# A minibinder and a bacterial deaminase-reductase domain, substitution by substitution

We start with a 63-residue minibinder that lays an N-terminal loop and its helices across a surface of loops and helices. Its target is a bacterial bifunctional deaminase-reductase C-terminal domain-containing protein from Actinomycetes.

Target sequence: MIRPVQQLPSDSTPADLSAYYRDPPDGVRVNMVSTLDGAASFGGVVGPLSDPTDQNLLLTLRGYADVVLVGAGTARAERYGPVKLSTAQVAERRARWGAESAPAIAVVTHTGRLPASLFADAGAPPIVVTTDAVLGAAPQLAARADVVLAGDASVDLPAALTALRARGLRRILCEGGPTLLDELVAHDLVDEMCLTLSPTLAATPATSRPGAPALAAPVRMALGHAMTVDDYVYLRYTRERGPRP

Starting design: DDYFFHFDDDDAFKWLKADPAMYERFMRAFLAEYGITGLSDDEVRAQLKALMKEVGLPTDNVQ

This is the structural model for those sequences.
């Protein structure tokens, strides 16, 4: 059976997108953009691949998250800072979940090198997911951030997600980058994949990236929806399983 | 414009060097955050030292 592709206007807003994304998993939702040939960035940044609808999707997804999870490399390259939500998003979060604030940014770092933008609002400190080695080398981090220790010398992502969930942070939006996504996939930790196909070619196909973690077998996903806006394609795939282990 | 925490190199590297497998995992994870992967064991230490110098971190305790 052929499923119809939903075409949306080019000026779609977060409210227009909400009906397609309003029910996040109790687990990890990933949002990534890719070129047609599989690159996640051009020149180290996402901007050349993105358009206003993709940016609106990011805002929509953040409104449905308890925490935004990102790798330190991406946080540095994209100058991540505290999440800002619209008045309507704040009201919806309060009504649905009793949430009084925007989700925090949780940054995964193996180096302790973080963009200054993360600390721009003392009332909204980042969560820093890191190791005993990093905190031991930079103990001052605990004075400025909410530190989650997961692993001795490298980050143990299953343990990190368990720690976040223990804090009540169950709806986790991962915004990448590609290295963090690879690790989540290798541990079978992705419950939903929101992928934007940018109508571009970058000549850096992901299928040949050396050093990526190996998956023992492919993990099958079920299509939730497919939408187009102009030449962009917005895909949502879900993994059918029970509550996050 | 990046926010950098200063490492206490003596404490961190002494602790890591006491367990060679842990130190190897640290070095590879550090490099991987900058997109540097796929290295042989011999290449890892040279690349870590070069990267730390490039980003302005002390290199005296590497190796």
């Amino acid at each position: 059976m052929i499923r119809p592709v939903q075409q949306l206007p080019s000026d779609s807003t977060p409210a227009d997108l909400s009906a397609y994304y309003r029910d996040p998993p109790d687990g990890v939702r990933v949002n990534m953009v890719s070129t047609l040939d599989g690159a996640a960035s051009f020149g180290g940044v996402v901007g050349p691949l993105s358009d206003p609808t993709d940016q609106n999707l990011l805002l929509t997804l953040r409104g449905y998250a308890d925490v935004v999870l990102v790798g330190a490399g991406t946080a540095r390259a994209e100058r991540y800072g505290p999440v800002k939500l619209s008045t309507a998003q704040v009201a919806e979060r309060r009504a649905r979940w009793g949430a009084e604030s925007a989700p925090a940014i949780a940054v995964v770092t193996h180096t302790g090198r973080l963009p200054a933008s993360l600390f721009a609002d003392a009332g909204a400190p980042p969560i820093v997911v890191t190791t005993d080695a990093v905190l031991g080398a930079a103990p001052q981090l605990a004075a400025r951030a909410d530190v989650v220790l997961a692993g001795d010398a490298s980050v143990d992502l299953p343990a990190a997600l368990t720690a976040l969930r223990a804090r009540g942070l169950r709806r986790i939006l991962c915004e990448g980058g590609p290295t963090l996504l690879d690790e989540l996939v290798a541990h079978d930790l992705v419950d939903e994949m929101c992928l934007t196909l940018s109508p571009t070619l970058a000549a850096t196909p992901a299928t040949s990236r050396p050093g990526a973690p190996a998956l023992a077998a492919p993990v099958r996903m079920a299509l939730g929806h497919a939408m187009t806006v102009d030449d962009y394609v917005y895909l949502r795939y879900t993994r059918e399983r029970g509550p996050r282990p | 414009d990046d926010y950098f925490f200063h490492f206490d190199d003596d404490d961190a590297f002494k602790w890591l060097k006491a367990d060679p497998a842990m130190y190897e995992r640290f070095m590879r994870a550090f490099l991987a955050e900058y997109g540097i992967t796929g290295l042989s064991d011999d290449e890892v230490r040279a690349q870590l030292k070069a990267l730390m110098k490039e980003v302005g971190l002390p290199t005296d305790n590497v190796q």

In the binder's opening loop, Y3 and F5 rest on a patch around target F119. In helix 1, W15 and L16 meet target A133. Along helix 2, R25 forms a salt bridge with target D152, while E33 and Y34 sit against target R76 and T111. In helix 3, V55 leans on target R113.

All structures here are models, and every effect on binding is predicted from them rather than measured. Substitutions always refer to the binder.

## 1. L57I

With L57I, computed binding goes down sharply. L57 lies in the loop after helix 3 and has no consistent contact with the target, yet the isoleucine variant cannot be placed reliably. The contacts don't explain this, though branching close to the backbone may suit the loop poorly.

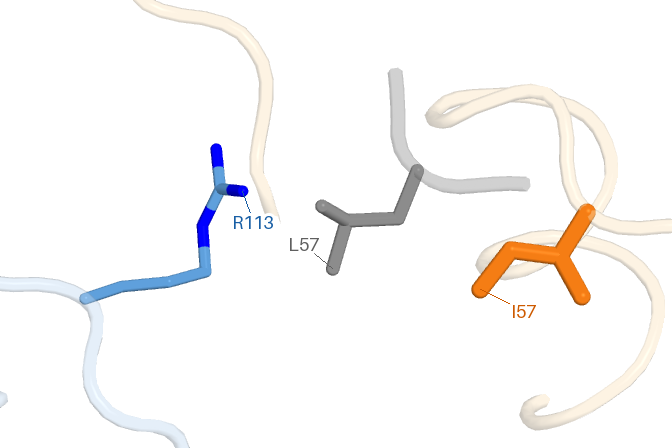
L57I near target R113, overlaid on the earlier pose, with the old side chain gray, the new one orange and target residues blue. These views use one predicted model apiece and draw its polar contacts as dashes; the description keeps to bonds found in a majority of the models.

## 2. E33I

E33I is predicted to bind far more weakly. From helix 2, the glutamate forms a salt bridge with target R76, hydrogen-bonds to T109 and T111, and reaches the backbone of H110 and T111. Isoleucine's side chain can make none of these polar interactions, which probably explains why no convincing complex emerges.

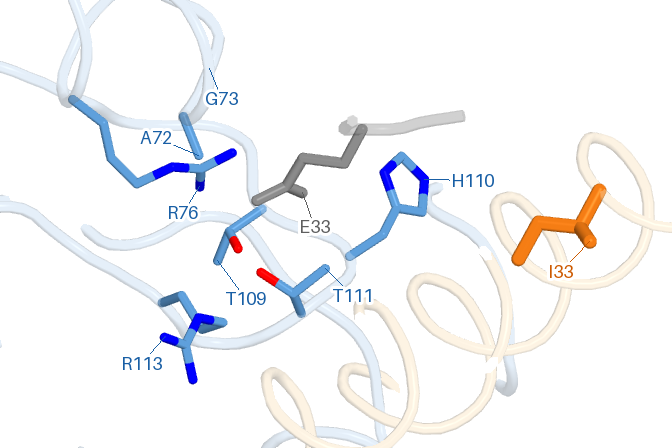
E33I overlaid on the earlier pose, among target R76, T109, H110 and T111.

## 3. F7L+F30Y

F7L+F30Y underperforms badly in silico. Loop residue F7 originally rests on target A137, and F30 in helix 2 on target T111. With both changed, the binder's position is uncertain. One site loses a ring and the other gains a hydroxyl, and we cannot say which matters.

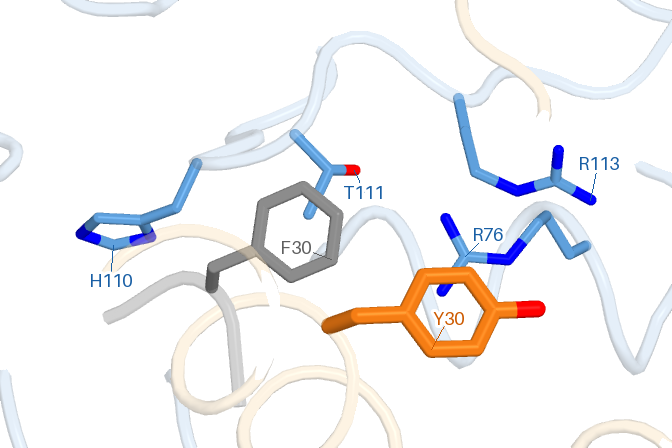
F30Y beside target R76, H110, T111 and R113.

## 4. A29G

Predicted affinity is higher with A29G. The alanine, in helix 2, lies against target H110 and S154, whereas glycine only grazes H110. Elsewhere, binder M22 gains packing against target A153, and E33 against target R76. Binder Y3 loses its hydrogen bond to target R144, and F4 leaves target R113.

Glycine usually costs a helix some stability, but removing the methyl group may let this one settle closer. We carry A29G forward as the best design so far.

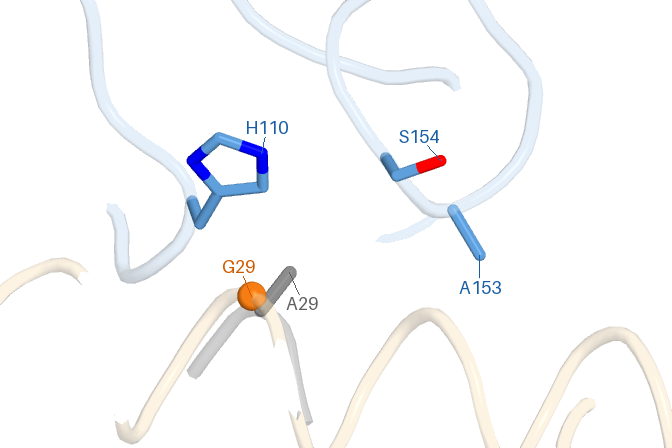
A29G beside target H110, A153 and S154.

## 5. L57W

L57W leaves computed binding about the same. In the best design so far, this loop leucine just brushes target R113, while tryptophan lies against both T111 and R113. Binder F7 also picks up target A137. Added contact does not necessarily improve the prediction, and we keep leucine.

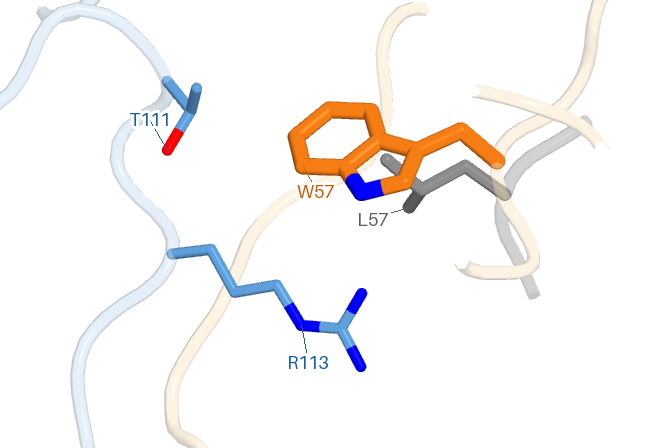
L57W beside target T111 and R113.

## 6. L16T+E33W

L16T+E33W is far inferior by the score. It replaces both the helix 1 leucine that covers target A133 and the glutamate that bonds to target R76, T109 and T111, and no dependable arrangement results. A bulky indole seems ill suited to that polar site, though the smaller threonine may contribute too.

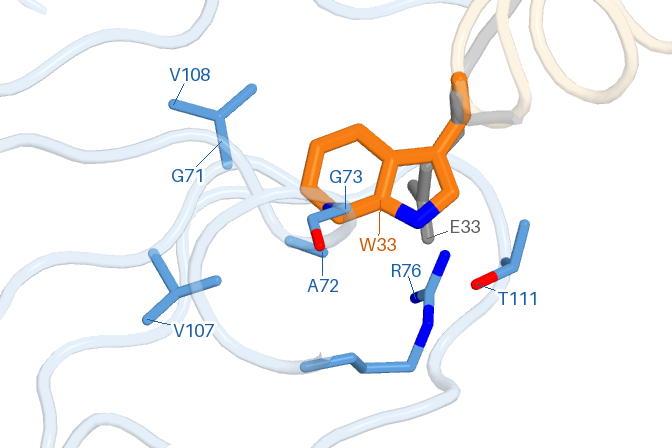
E33W overlaid on the earlier pose, near target A72, R76, V108 and T111.

## 7. T37L+V55Q

For T37L+V55Q, predicted affinity is much lower. Loop residue T37 ordinarily hydrogen-bonds to the backbone of target P210, while V55 meets target R113 through packing and a backbone hydrogen bond. The variant has no clear placement. Either the lost hydroxyl or the longer, polar side chain in helix 3 could be responsible.

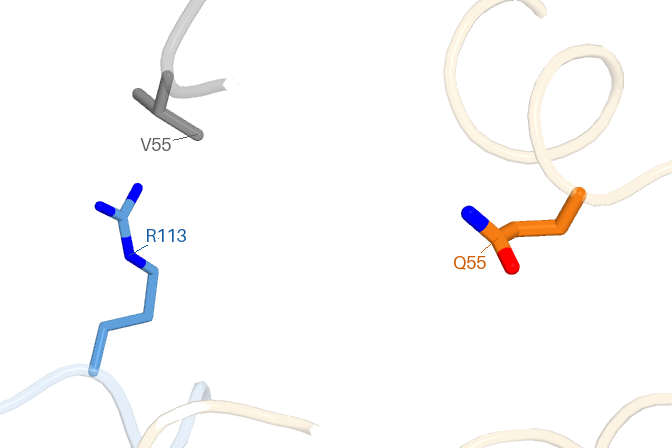
V55Q overlaid on the earlier pose, next to target R113.

## 8. F26E

F26E sends computed binding steeply down. This helix 2 phenylalanine only skims target H110, A133 and A153, yet with glutamate the model cannot settle on a complex. The ring may support the binder's own fold, or a negative charge may be unwelcome near target D152.

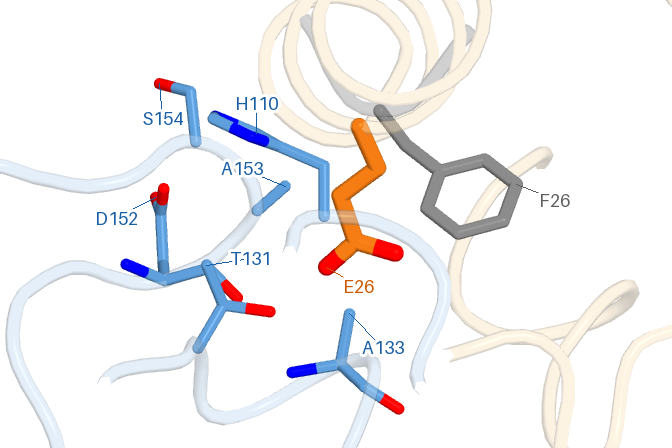
F26E overlaid on the earlier pose, near target H110, A133, D152 and A153.

## 9. M22N

M22N is predicted to bind much more weakly. Methionine extends from helix 2 to lie along target D152 and A153, and the asparagine variant finds no well-defined position. A plausible reading is that a short, polar side chain lacks the reach for this packing.

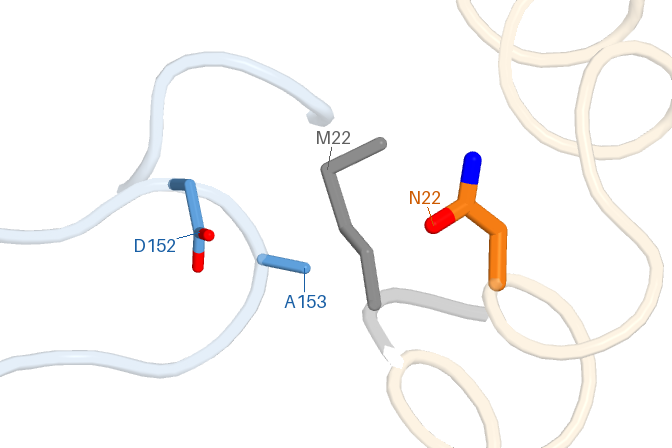
M22N overlaid on the earlier pose, beside target D152 and A153.

## 10. R25E

R25E underperforms in silico. The salt bridge from helix 2 to target D152 gives way to a hydrogen bond with S154. Binder F5 also shifts from target T111 and A137 to F119, Q140 and L141. The likely cost is the charge reversal, which puts one carboxylate near another.

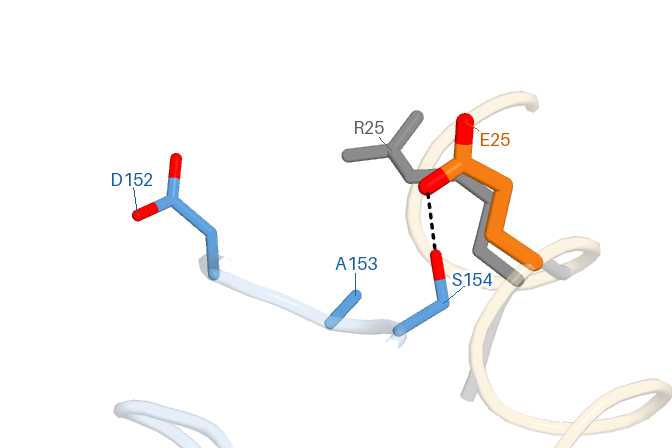
R25E beside target D152, A153 and S154.

## 11. F4L+R25L

Predicted affinity is far lower for F4L+R25L. In the best design so far, loop residue F4 occupies the patch formed by target F119, Q140, L141 and R144, and R25 pairs with target D152. The variant gives up both ring and charge, and its docking is unresolved. We cannot separate the two effects.

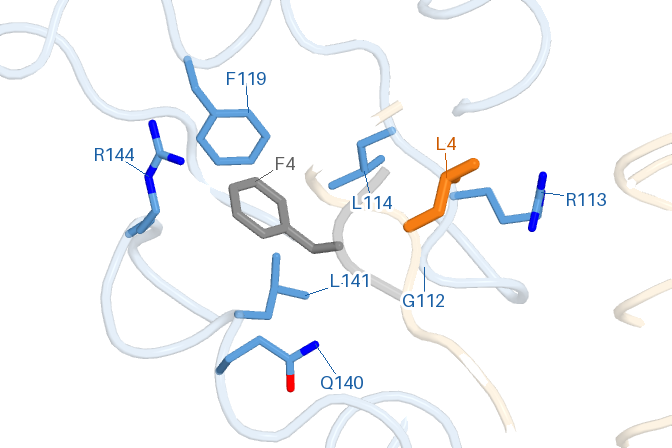
F4L near target F119, Q140, L141 and R144.

## 12. Y3F

Y3F is roughly level by the score. Tyrosine rests on target L114, whereas phenylalanine sits on target F119, Q140, L141 and R144, and binder D2 gains a salt bridge with target R113. The opening loop seems able to offer different rings to the same patch with little net effect. We keep tyrosine.

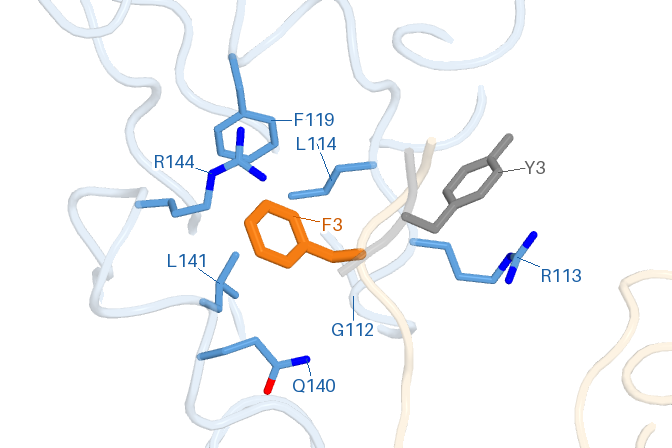
Y3F near target L114, F119, Q140, L141 and R144.

## 13. Y34W

Computed binding goes down with Y34W. The helix 2 tyrosine lies against target R76 and hydrogen-bonds to R113. Tryptophan spreads over R76, T111 and R113 but lacks that bond. Binder D2 gains a backbone hydrogen bond with target L114, yet the gains apparently fail to replace what the tyrosine hydroxyl provides.

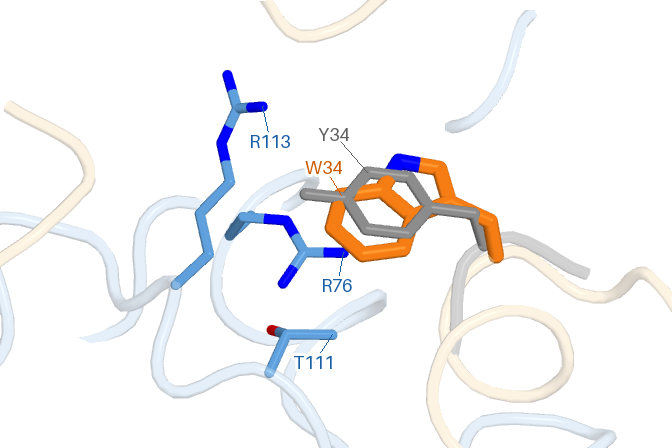
Y34W beside target R76, T111 and R113.

## 14. E33F+T37I

E33F+T37I underperforms by a wide margin in silico. Nonpolar side chains replace both the carboxylate that engages target R76, T109 and T111 and the threonine that bonds to target P210. No trustworthy complex is modelled. Lost polar contacts are a reasonable explanation, though neither substitution is tested alone.

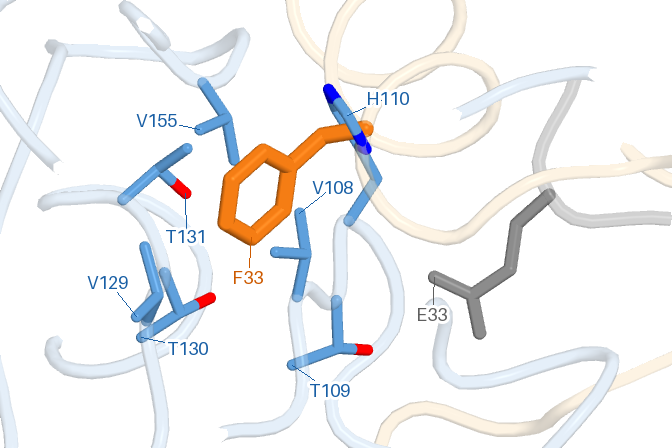
E33F overlaid on the earlier pose, near target V108, T109, H110 and T131.

## 15. Y3Q+T37K

Y3Q+T37K is predicted to bind far more weakly. Beforehand, these loop residues contact target L114 and the backbone of P210, respectively, and afterwards the interface is undetermined. Phenylalanine is tolerated at binder position 3, so losing the ring may matter, but so may losing threonine.

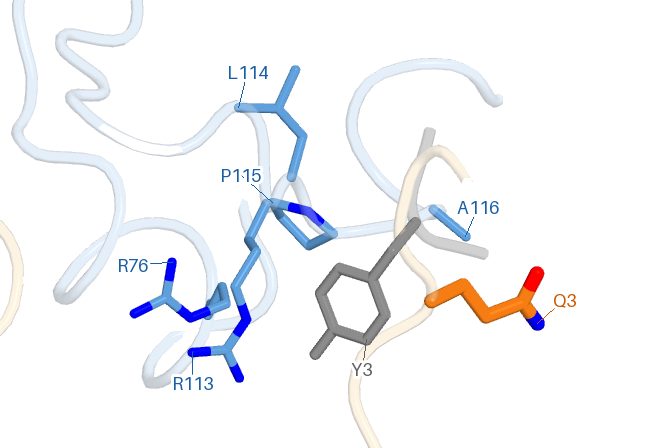
Y3Q near target R76, R113, L114 and A116.

## 16. D2E+D9F

With D2E+D9F, computed binding goes up sharply. Both aspartates make only glancing contact, D2 from the opening loop with target L114 to A116, and D9 from helix 1 with target A137. Now E2 pairs backbone to backbone with target A116, and F9 presses on A137.

Their neighbours adjust too. Binder Y3 gains a hydrogen bond to target R76, F5 moves from target T111 and A137 to F119 and Q140, and binder A12 leaves A137. A ring plausibly suits that alanine's methyl group better than a carboxylate does, but we cannot credit either substitution alone. Both join A29G in the best design so far.

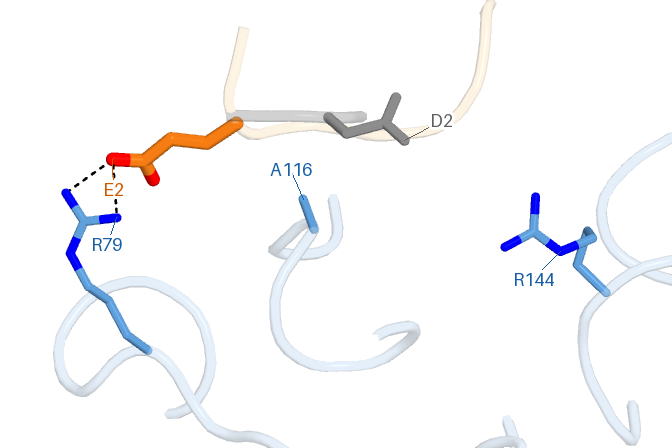
D2E with target R79, A116 and R144.

## 17. M22R

M22R is predicted to bind more tightly. Arginine lies along target D152 and A153 just as methionine does, while binder W15 loses contact with target D132. Unlike asparagine, arginine is long enough to preserve the packing. Its charge may also complement D152, although no salt bridge appears. We carry M22R forward.

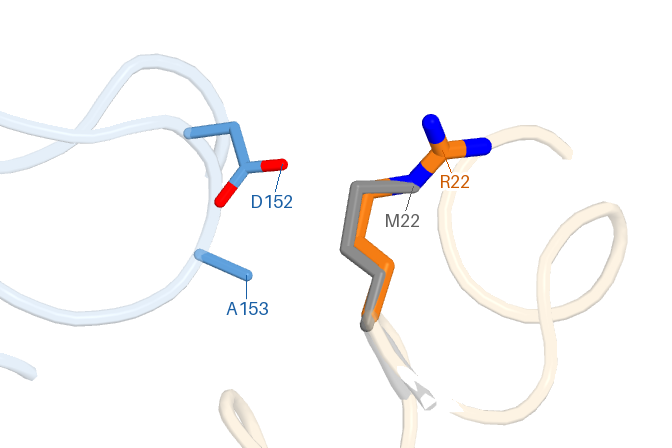
M22R beside target D152 and A153.

## 18. E33H

E33H is far inferior by the score. Glutamate's bonds to target R76, T109, T111 and the nearby backbone give way to a complex that cannot be modelled with confidence. Histidine can form hydrogen bonds, so polarity alone seems insufficient. The site probably needs glutamate's charge and shape.

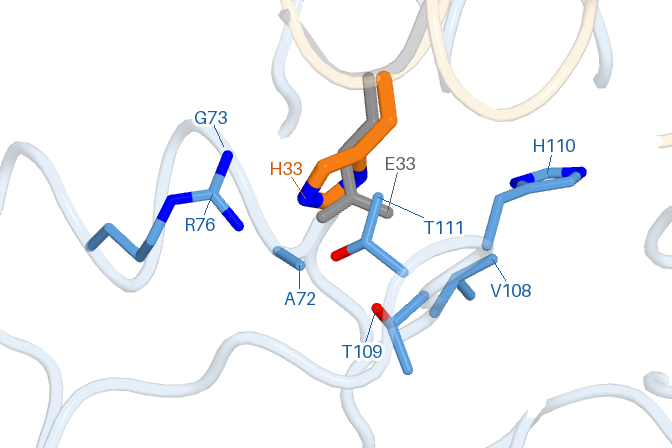
E33H overlaid on the earlier pose, among target R76, T109, H110 and T111.

## The resulting design and what the target wants

The best design overall is D2E+D9F+M22R+A29G. Its predicted affinity is far higher than the starting design's, and its interface is modelled with confidence.

Final design: DEYFFHFDFDDAFKWLKADPARYERFMRGFLAEYGITGLSDDEVRAQLKALMKEVGLPTDNVQ

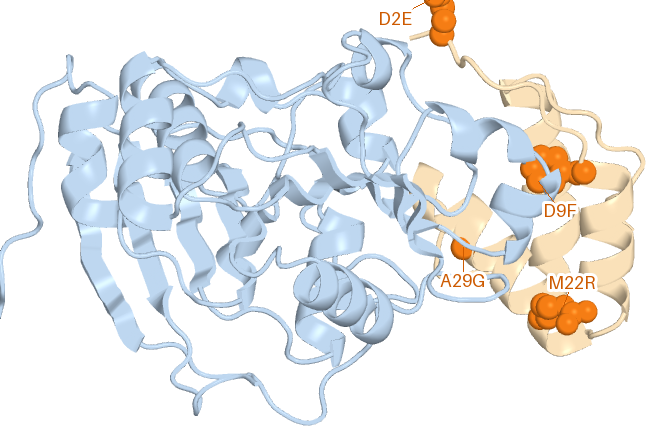
The whole final complex, with the target pale blue, the binder pale orange and side chains that differ from the start as orange spheres.

The predictions favor a polar anchor on helix 2, with glutamate at binder position 33 facing target R76 and the T109 to T111 stretch, and tyrosine at 34 bonding to target R113. Opposite target D152, they favor long, positive side chains at binder positions 22 and 25. In between, they prefer glycine to alanine at 29 and retain phenylalanine at 26 and 30.

Toward the N-terminus, the favored design supplies nonpolar cover: F5 on the target's F119 and L141 patch, F7 and F9 on target A137, and W15 and L16 on target A133. It also keeps T37 against target P210 and V55 against target R113. Support for these choices is less direct, coming from modelled contacts or paired substitutions.

The predictions argue against replacing binder E33, placing acids at 25 or 26, shortening 22 to asparagine, or putting isoleucine at 57. They also give no reward for bulk alone, since tryptophan at 34 or 57 touches more of the target without raising predicted affinity.